Substitutions in a nanobody against a Campylobacter Tram-like protein

The target was a Tram-like protein from an unclassified Campylobacter, possibly a single domain of it. The site combined a strand surface with neighboring loops and offered aromatic, sulfur-containing and polar side chains.

Target sequence: MNTLNKGINMLNFTNMNYIDLKAFTKKKTIFCALNSNAFCMSYEGKNRFLQKDGLALLSLQEELYKTFNLKQKLRYFFIKNALCSKAKTILEEKGFICSYVI

Starting nanobody (VHH, 119 residues): QVQLQESGGGLVQAGGSLRLSCAASGSGILFSTLGWYRQAPGKLRELVAAIDFLGETKYADSVKGRFTISRDNAKNTVYLQMNSLKAEDTAVYYCNAERNVNGKTYNYWGQGTQVTVSS

Computed backbone of the complex, before any changes:
């Protein structure tokens, strides 16, 4: 995997810090990490990620931004398994960059 | 908790090749930096190679052009392809995951796998 082939600026992802999501969601398949440049979320579950999951993810992202006074303008969503086209659409309409982790 | 399991070490003749694998178990390591370190008898543990979740790599000067690190994020596995092996590559090789949580750095280590390069 050559970083030049991804179209992603690698400087955006140095020193990522995880946020403990226990107080915000009971889901164990959702993770969040950030640095000064980028806010990243991942879904690492096996089930297809549906439109309702996308709406829940957006609500969680808004709650985290408010709670922690986050300012990152670059927002990424990474997923291992199937991403429903409706879910992808709503995330991208709200400014997420969606990518598979392969 | 992150657990790391190395495999692929062994005895190899100088000029030969080995491929090390490290399977990570546990949750929430996608955004971690993964790497390989090595320690020869009487020496300090040193970085061999590191790779972030998007594939950006860093290598020790002594292995550039001979070793290649890669990762498979779907399998939570990191690899080290070691070519053109030399006697000075003999060491215990350790898999590492560096995970930052709220500004605090956590390092997870495997138990190590021996690589021995004979002349």
């Amino acid at each position: 995997m050559n970083t030049l082939n991804k179209g992603i600026n690698m400087l955006n992802f140095t020193n990522m810090n995880y946020i403990d999501l226990k107080a915000f969601t009971k889901k164990k398949t959702i993770f969040c990490a950030l640095n000064s440049n980028a806010f990243c979320m991942s879904y690492e579950g096996k089930n297809r990620f549906l439109q309702k999951d996308g709406l829940a993810l957006l609500s969680l992202q808004e709650e985290l931004y408010k709670t922690f006074n986050l300012k990152q303008k670059l927002r990424y969503f990474f997923i291992k398994n199937a991403l429903c086209s409706k879910a992808k659409t709503i995330l991208e309409e709200k400014g997420f960059i969606c990518s598979y982790v392969i | 908790q992150v657990q790391l399991q190395e495999s692929g070490g062994g005895l190899v003749q100088a000029g030969g090749s080995l491929r090390l694998s490290c399977a990570a178990s546990g949750s929430g390591i996608l955004f971690s930096t993964l790497g390989w370190y090595r320690q020869a008898p009487g020496k300090l543990r040193e970085l061999v190679a590191a790779i972030d979740f998007l594939g950006e790599t860093k290598y020790a000067d002594s292995v550039k052009g001979r070793f290649t690190i890669s990762r498979d994020n779907a399998k939570n596995t990191v690899y080290l392809q070691m070519n053109s092996l030399k006697a000075e590559d003999t060491a215990v090789y350790y898999c590492n995951a560096e995970r930052n949580v709220n500004g605090k750095t956590y390092n997870y280590w495997g138990q190590g796998t021996q690589v021995t390069v004979s002349s």

All structures and binding effects here were computed, and none was measured. Numbering runs sequentially along each chain and follows no antibody scheme. Substitutions always refer to the binder. Each variant was built on and compared with the incumbent, the best design up to that point.

1. The first variant combined F31I in CDR1 with N100T in CDR3. Binder F31 lay against target Y18, A33, C40, S42 and F78, with a backbone hydrogen bond to Y18. Binder N100 touched target N17 and paired backbones with Y18. Relative to the starting design, the variant greatly weakened the predicted association. No reliable binding pose emerged. Both new residues branch at the beta carbon and may have fitted poorly, but their effects could not be separated.

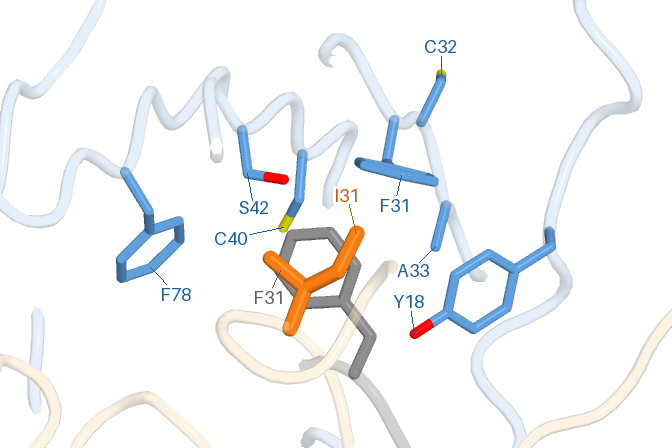
F31I beside target Y18, A33, C40, S42 and F78, with the old side chain gray, the new one orange and target residues blue. The close-ups each come from a single predicted structure, whose polar contacts are dashed; the text counts only contacts that most of the models share.

2. S27E and L30P both fell in CDR1. Binder S27 rested against target F31, while L30 touched target V101 and hydrogen-bonded through its backbone to Y18. The variant was predicted to be strongly affinity-lowering, and it could not be placed with confidence. Proline restricts the backbone and lacks an amide hydrogen, so it may have distorted the loop, although the glutamate could also have contributed.

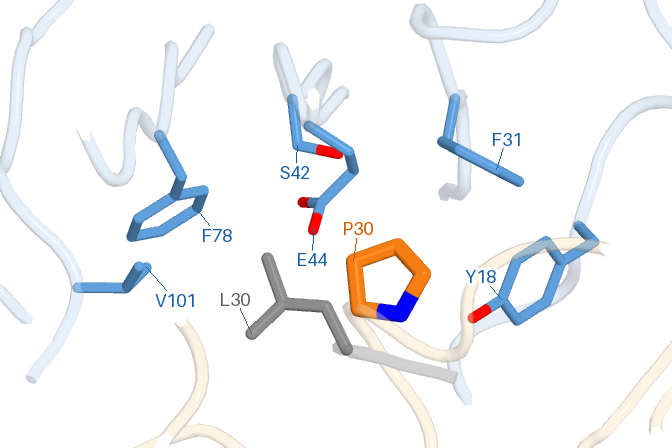
L30P near target Y18, F78 and V101.

3. L54F changed a CDR2 leucine that sat against target F13 and F78. In the prediction, this form performed better than the incumbent and replaced it. F54 kept both partners. Elsewhere, binder N100 gained a hydrogen bond to the target M16 backbone and binder V101 reached Y18, while binder F53 lost F13 and N73 lost target V101. A broader aromatic side chain probably suited the two target rings better than leucine had.

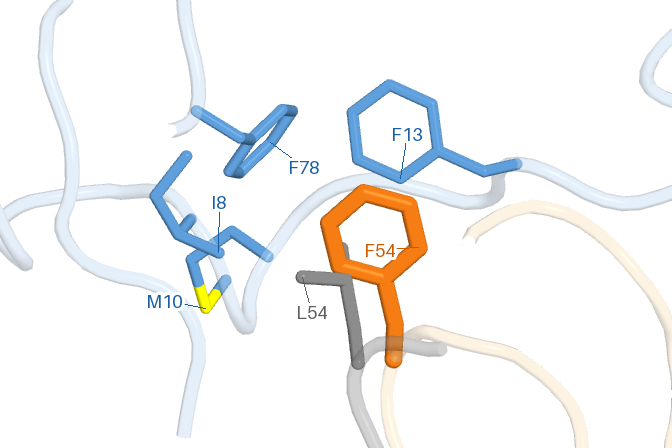
L54F with target M10, F13 and F78.

4. F53S in CDR2 came with N102I in CDR3. Binder F53 leaned on target F78, and N102 shared a backbone hydrogen bond with Y18. The pair sharply weakened the modelled association, leaving no trustworthy pose. Serine could hardly have replaced a ring-to-ring contact, and isoleucine may have disfavored the CDR3 turn. Either could have accounted for the loss.

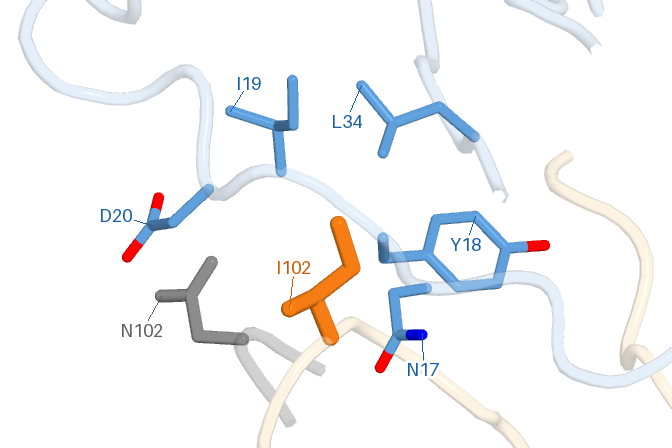
N102I, laid onto the earlier design's pose, near target N17, Y18 and D20.

5. S27N and R99S changed the binder serine beside target F31 and a CDR3 arginine lying against target Y18. This variant was computed to be heavily affinity-lowering. Its placement was too uncertain to read contacts from. Shortening residue 99 plausibly removed the long side chain that had covered the tyrosine, though S27N was not tested separately.

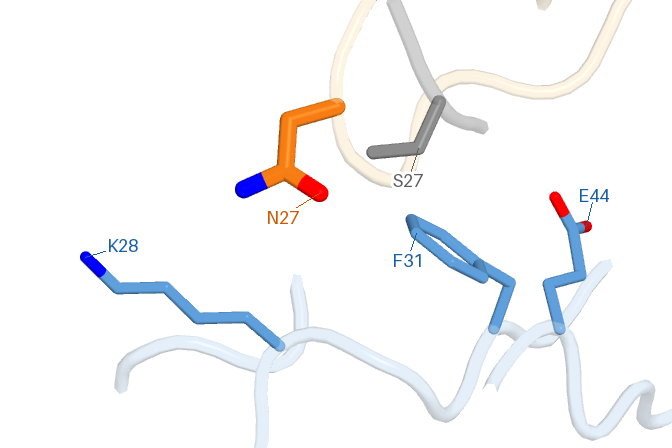
S27N, laid onto the earlier design's pose, near target K28, F31 and E44.

6. S27D was paired with S32F, also in CDR1. Binder S27 touched target F31, and S32 only grazed Y18. This form was predicted to perform worse than the incumbent. The pose shifted, with D27 still against target F31 and F32 finding no steady partner. Binder F31 gained target F31 and C32, and F54 gained M10, but binder residues 28, 30 and 31 all lost their backbone hydrogen bonds to Y18. The new ring or the new charge may have displaced CDR1 from that tyrosine.

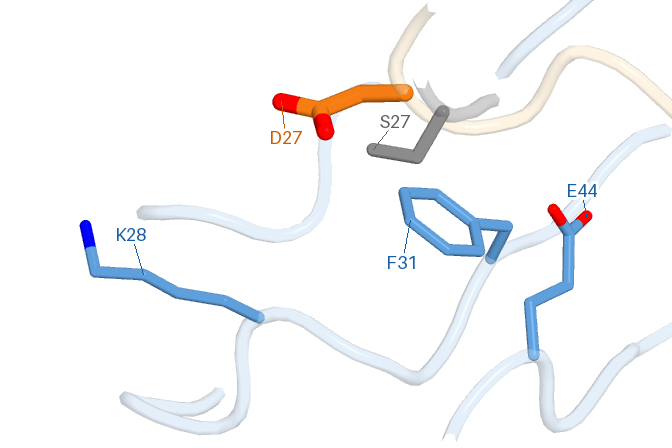
S27D with target K28, F31 and E44.

7. F31A and F53H replaced two binder phenylalanines. F31 by now contacted target M16 as well as Y18, A33, C40, S42 and F78, and F53 touched F78. Predicted association fell far below the incumbent's, and no dependable pose was found. Alanine would have left most of the F31 space empty, and histidine offered F78 a more polar ring, so lost hydrophobic burial was a likely cause.

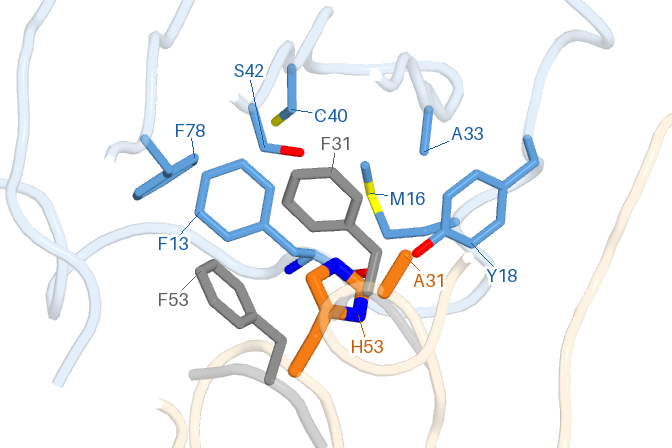
F31A and F53H, laid onto the earlier design's pose, with target M16, Y18, C40 and F78.

8. F31L was tried alone, changing the binder ring that spanned target M16, Y18 and the strand surface. It was predicted to be severely affinity-lowering, with no convincing pose. Here the loss could be assigned to position 31. Leucine is hydrophobic too, so the site apparently needed the size or flat shape of phenylalanine.

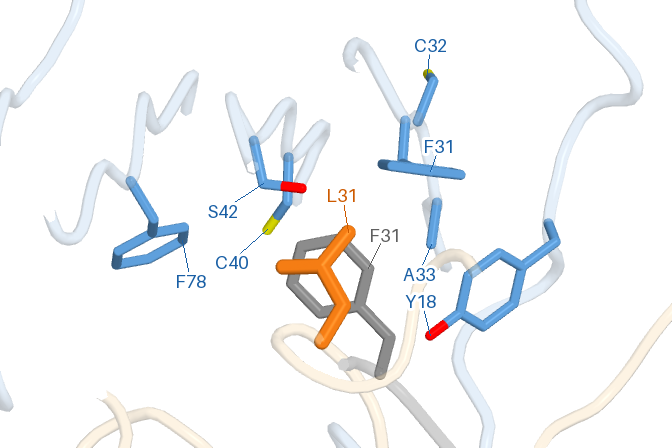
F31L among target Y18, A33, C40, S42 and F78.

9. I29V in CDR1 accompanied G103R in CDR3. Binder I29 brushed target Y18, and the G103 backbone hydrogen-bonded to target N17. This form performed far worse than the incumbent in the prediction and did not settle into a credible pose. Arginine in place of a loop glycine was the more drastic change and may have strained or crowded the turn, but the valine could not be ruled out.

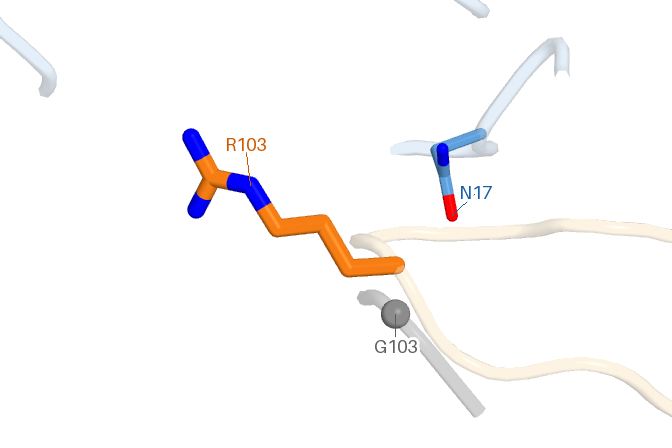
G103R, laid onto the earlier design's pose, beside target N17.

10. I29P and L30M altered adjacent CDR1 residues. Binder I29 had only marginal contact with target Y18, while L30 bonded to Y18 through its backbone and touched target V101. Together they greatly weakened the computed association, and the binding mode was left unresolved. Proline may have bent the stretch leading into binder F31, with the methionine's share unknown.

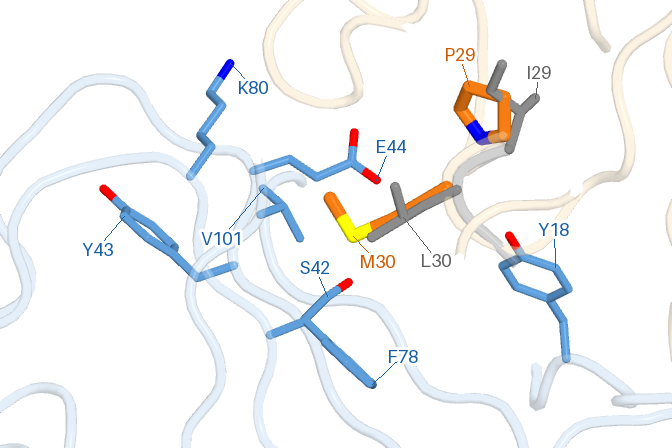
I29P and L30M near target Y18, E44, F78 and V101.

11. F31V was another single substitution of the binder ring set among target M16, Y18, A33, C40, S42 and F78. The prediction marked it as strongly affinity-lowering, without a reliable pose. Valine is shorter even than leucine and presumably could not bridge the target's loop and strands.

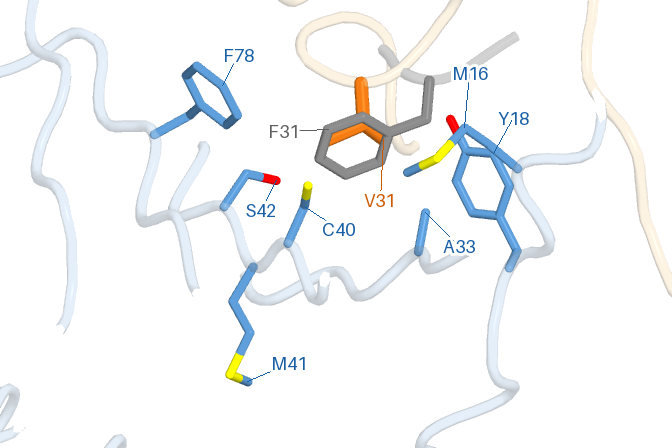
F31V among target M16, Y18, A33, C40 and F78.

12. S32L and R99K changed two binder neighbors of target Y18, which S32 scarcely reached and R99 lay against. This form was predicted to outperform the incumbent, and both substitutions were carried forward. L32 still only grazed Y18, and K99 kept the arginine's contact, presumably because lysine is also long. Two framework hydrogen bonds disappeared, from binder N73 to target I102 and from binder N76 to target K80. The contacts did not explain the gain.

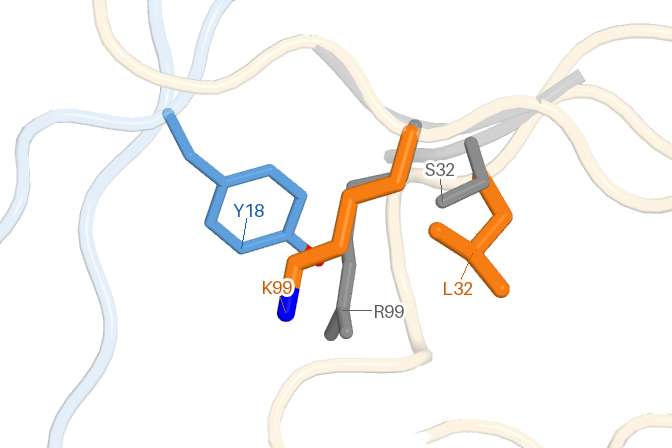
R99K and S32L beside target Y18, with the old binder laid onto the new pose.

13. E98Q and V101L both sat in CDR3. Binder E98 had no consistent target contact, and binder V101 touched Y18. The pair strengthened the predicted association and became the incumbent. Q98 hydrogen-bonded to target N15, and L101 reached D20 as well as Y18. Binder L32 settled against Y18 and N100 against N15, although N100 lost its bond to M16 and N102 lost its bonds to N17 and Y18. An amide that can both donate and accept hydrogen bonds probably suited N15, and leucine added reach, but neither was isolated.

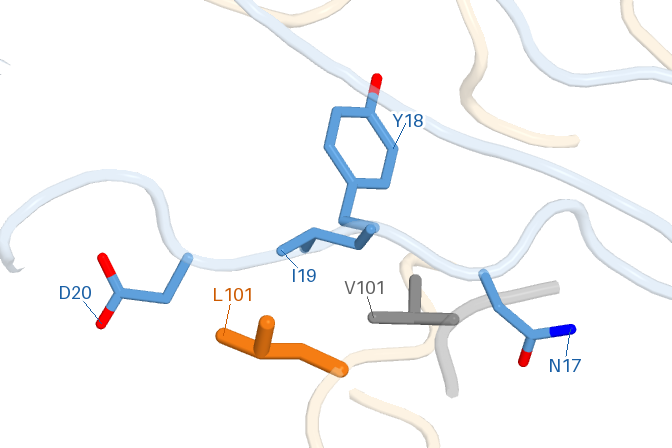
V101L with target N17, Y18, I19 and D20.

14. N100W replaced a CDR3 asparagine that touched and hydrogen-bonded to target N15 and N17 while pairing backbones with Y18. It was predicted to be affinity-lowering. W100 kept the backbone pairing and both neighbors and added target L11, while binder L101 gained I19. However, the hydrogen bonds from residue 100 to N15 and N17 vanished, as did the Q98 bond to N15 and the binder A50 contact with F13. Extra bulk apparently did not compensate for the broken polar network.

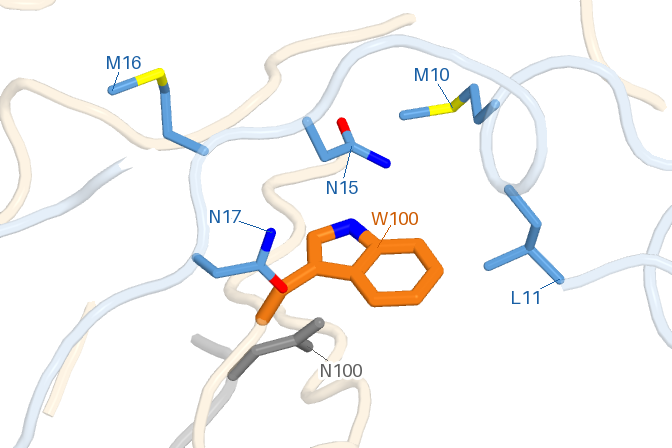
N100W with target L11, N15 and N17.

15. G28M changed a CDR1 glycine whose backbone hydrogen-bonded to target Y18 and E44. The modelled form performed worse than the incumbent. M28 lay against target Y18 and F31 but made neither bond. Binder L30 gained a backbone bond to Y18 and contact with E44, and F54 gained F13, whereas binder F31 lost M16 and M41 and T33 lost F13. Glycine probably allowed a close approach that a side chain disturbed.

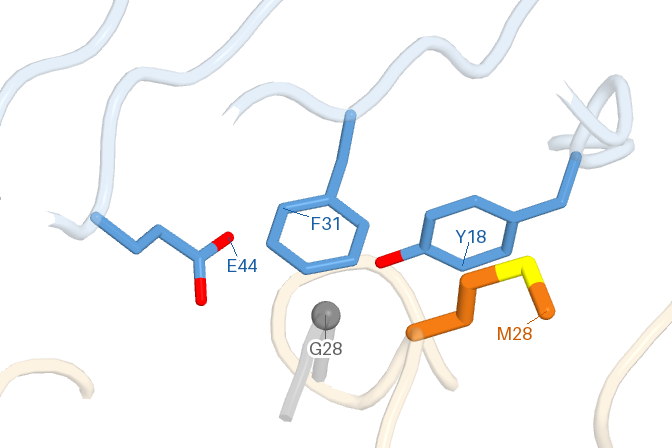
G28M with target Y18, F31 and E44.

16. F31L returned, now with I51A in CDR2. Binder F31 contacted target M16, Y18, A33, C40, M41, S42 and F78, while I51 skimmed F13. Relative to the incumbent, predicted association was much weaker. L31 kept A33, C40, S42 and F78 and added C32, but lost M16, M41 and Y18, including the backbone bond. A51 had no lasting contact. Binder residues 29 and 30 gained backbone bonds to target E44, while T33 lost its bond to N15, F54 lost M16 and A74 lost its bond to K80. Leucine seemed able to cover the strands without reaching the loop, consistent with its earlier result, though I51A may have added to the loss.

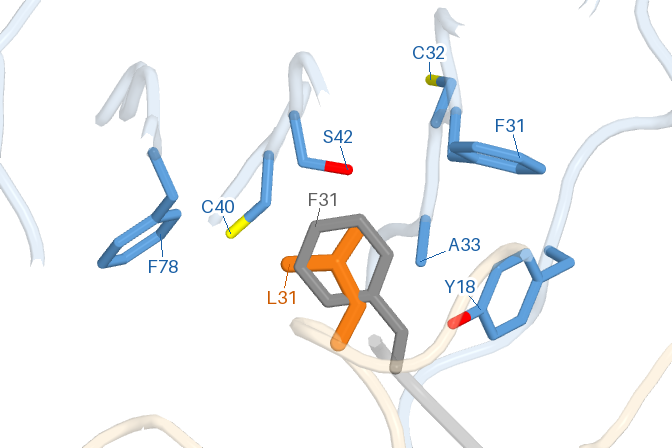
F31L among target Y18, C32, A33, C40, S42 and F78.

17. I29T was combined with F54Y. Binder I29 lightly touched target Y18 and E44, and F54 at this stage rested on M16. The variant was computed to be strongly affinity-lowering. T29 kept the light contacts, while Y54 lay against F13 instead of M16. Binder F53 also reached F13 and N102 regained its backbone bond to Y18, but L32 lost Y18 and T33 lost both F13 and N15. Each substitution put a hydroxyl into a nonpolar position, and either might have prompted the rearrangement.

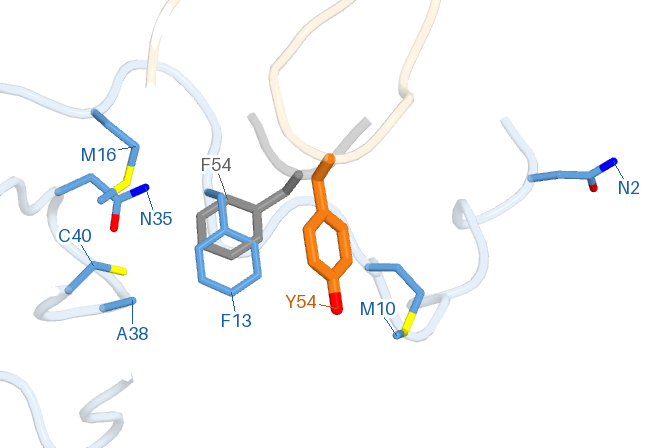
F54Y with target M10, F13 and M16.

18. F31D and N100D replaced the binder ring on the target's strand surface and the amide bonded to target N15 and N17. This form was predicted to perform far worse than the incumbent, and no secure pose remained. Aspartate at 31 would have put a charge on a largely nonpolar patch, and at 100 it removed a side-chain hydrogen-bond donor. Their individual costs were unknown.

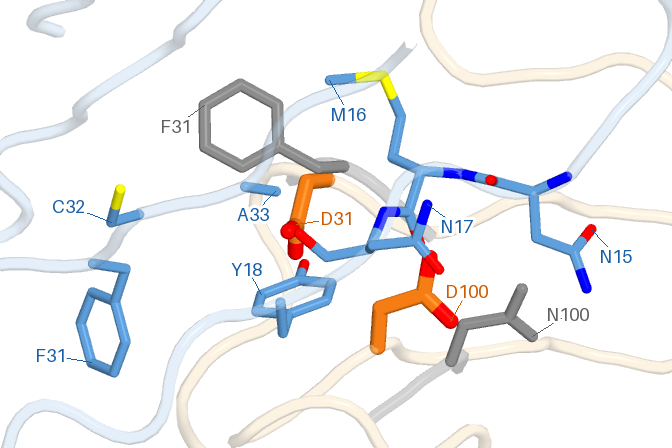
F31D and N100D, laid onto the earlier design's pose, with target N15, M16, N17, Y18 and A33.

The best design overall was variant 13, carrying S32L, L54F, E98Q, R99K and V101L. It was predicted to bind far better than the start, and its interface was modelled with confidence.

Final sequence: QVQLQESGGGLVQAGGSLRLSCAASGSGILFLTLGWYRQAPGKLRELVAAIDFFGETKYADSVKGRFTISRDNAKNTVYLQMNSLKAEDTAVYYCNAQKNLNGKTYNYWGQGTQVTVSS

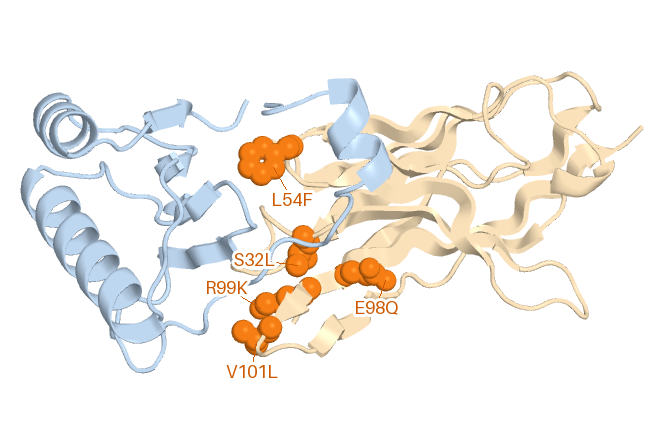
The final complex, with the target pale blue, the binder pale orange and side chains that differ from the start as orange spheres.

The predictions favored, above all, phenylalanine at binder position 31, bridging target M16 and Y18 and the strand surface formed by A33, C40, M41, S42 and F78. Every variant that replaced it fared far worse, including those with leucine or valine alone. Target Y18 was the other focus. It hydrogen-bonded to the backbones of binder G28, F31, L32 and N100 and was flanked by the long or aliphatic side chains of L32, K99 and L101.

The target's polar loop was best served by amides, with binder Q98 bonding to N15 and N100 to N15 and N17, supported by T33 at N15. In CDR2 the predictions favored phenylalanine over leucine at 54, where it ended up against target M16. Binder F53 and L30 covered target F78, while T33, A50, D52 and K58 surrounded target F13.

The clearest things to avoid were a smaller residue at binder position 31, tryptophan at 100 and a large side chain in place of G28. Prolines in CDR1, substitutions at 27, polar replacements at 53 or 54 and arginine at 103 also appeared only in disfavored variants, but always alongside another substitution, so the case against each was less certain.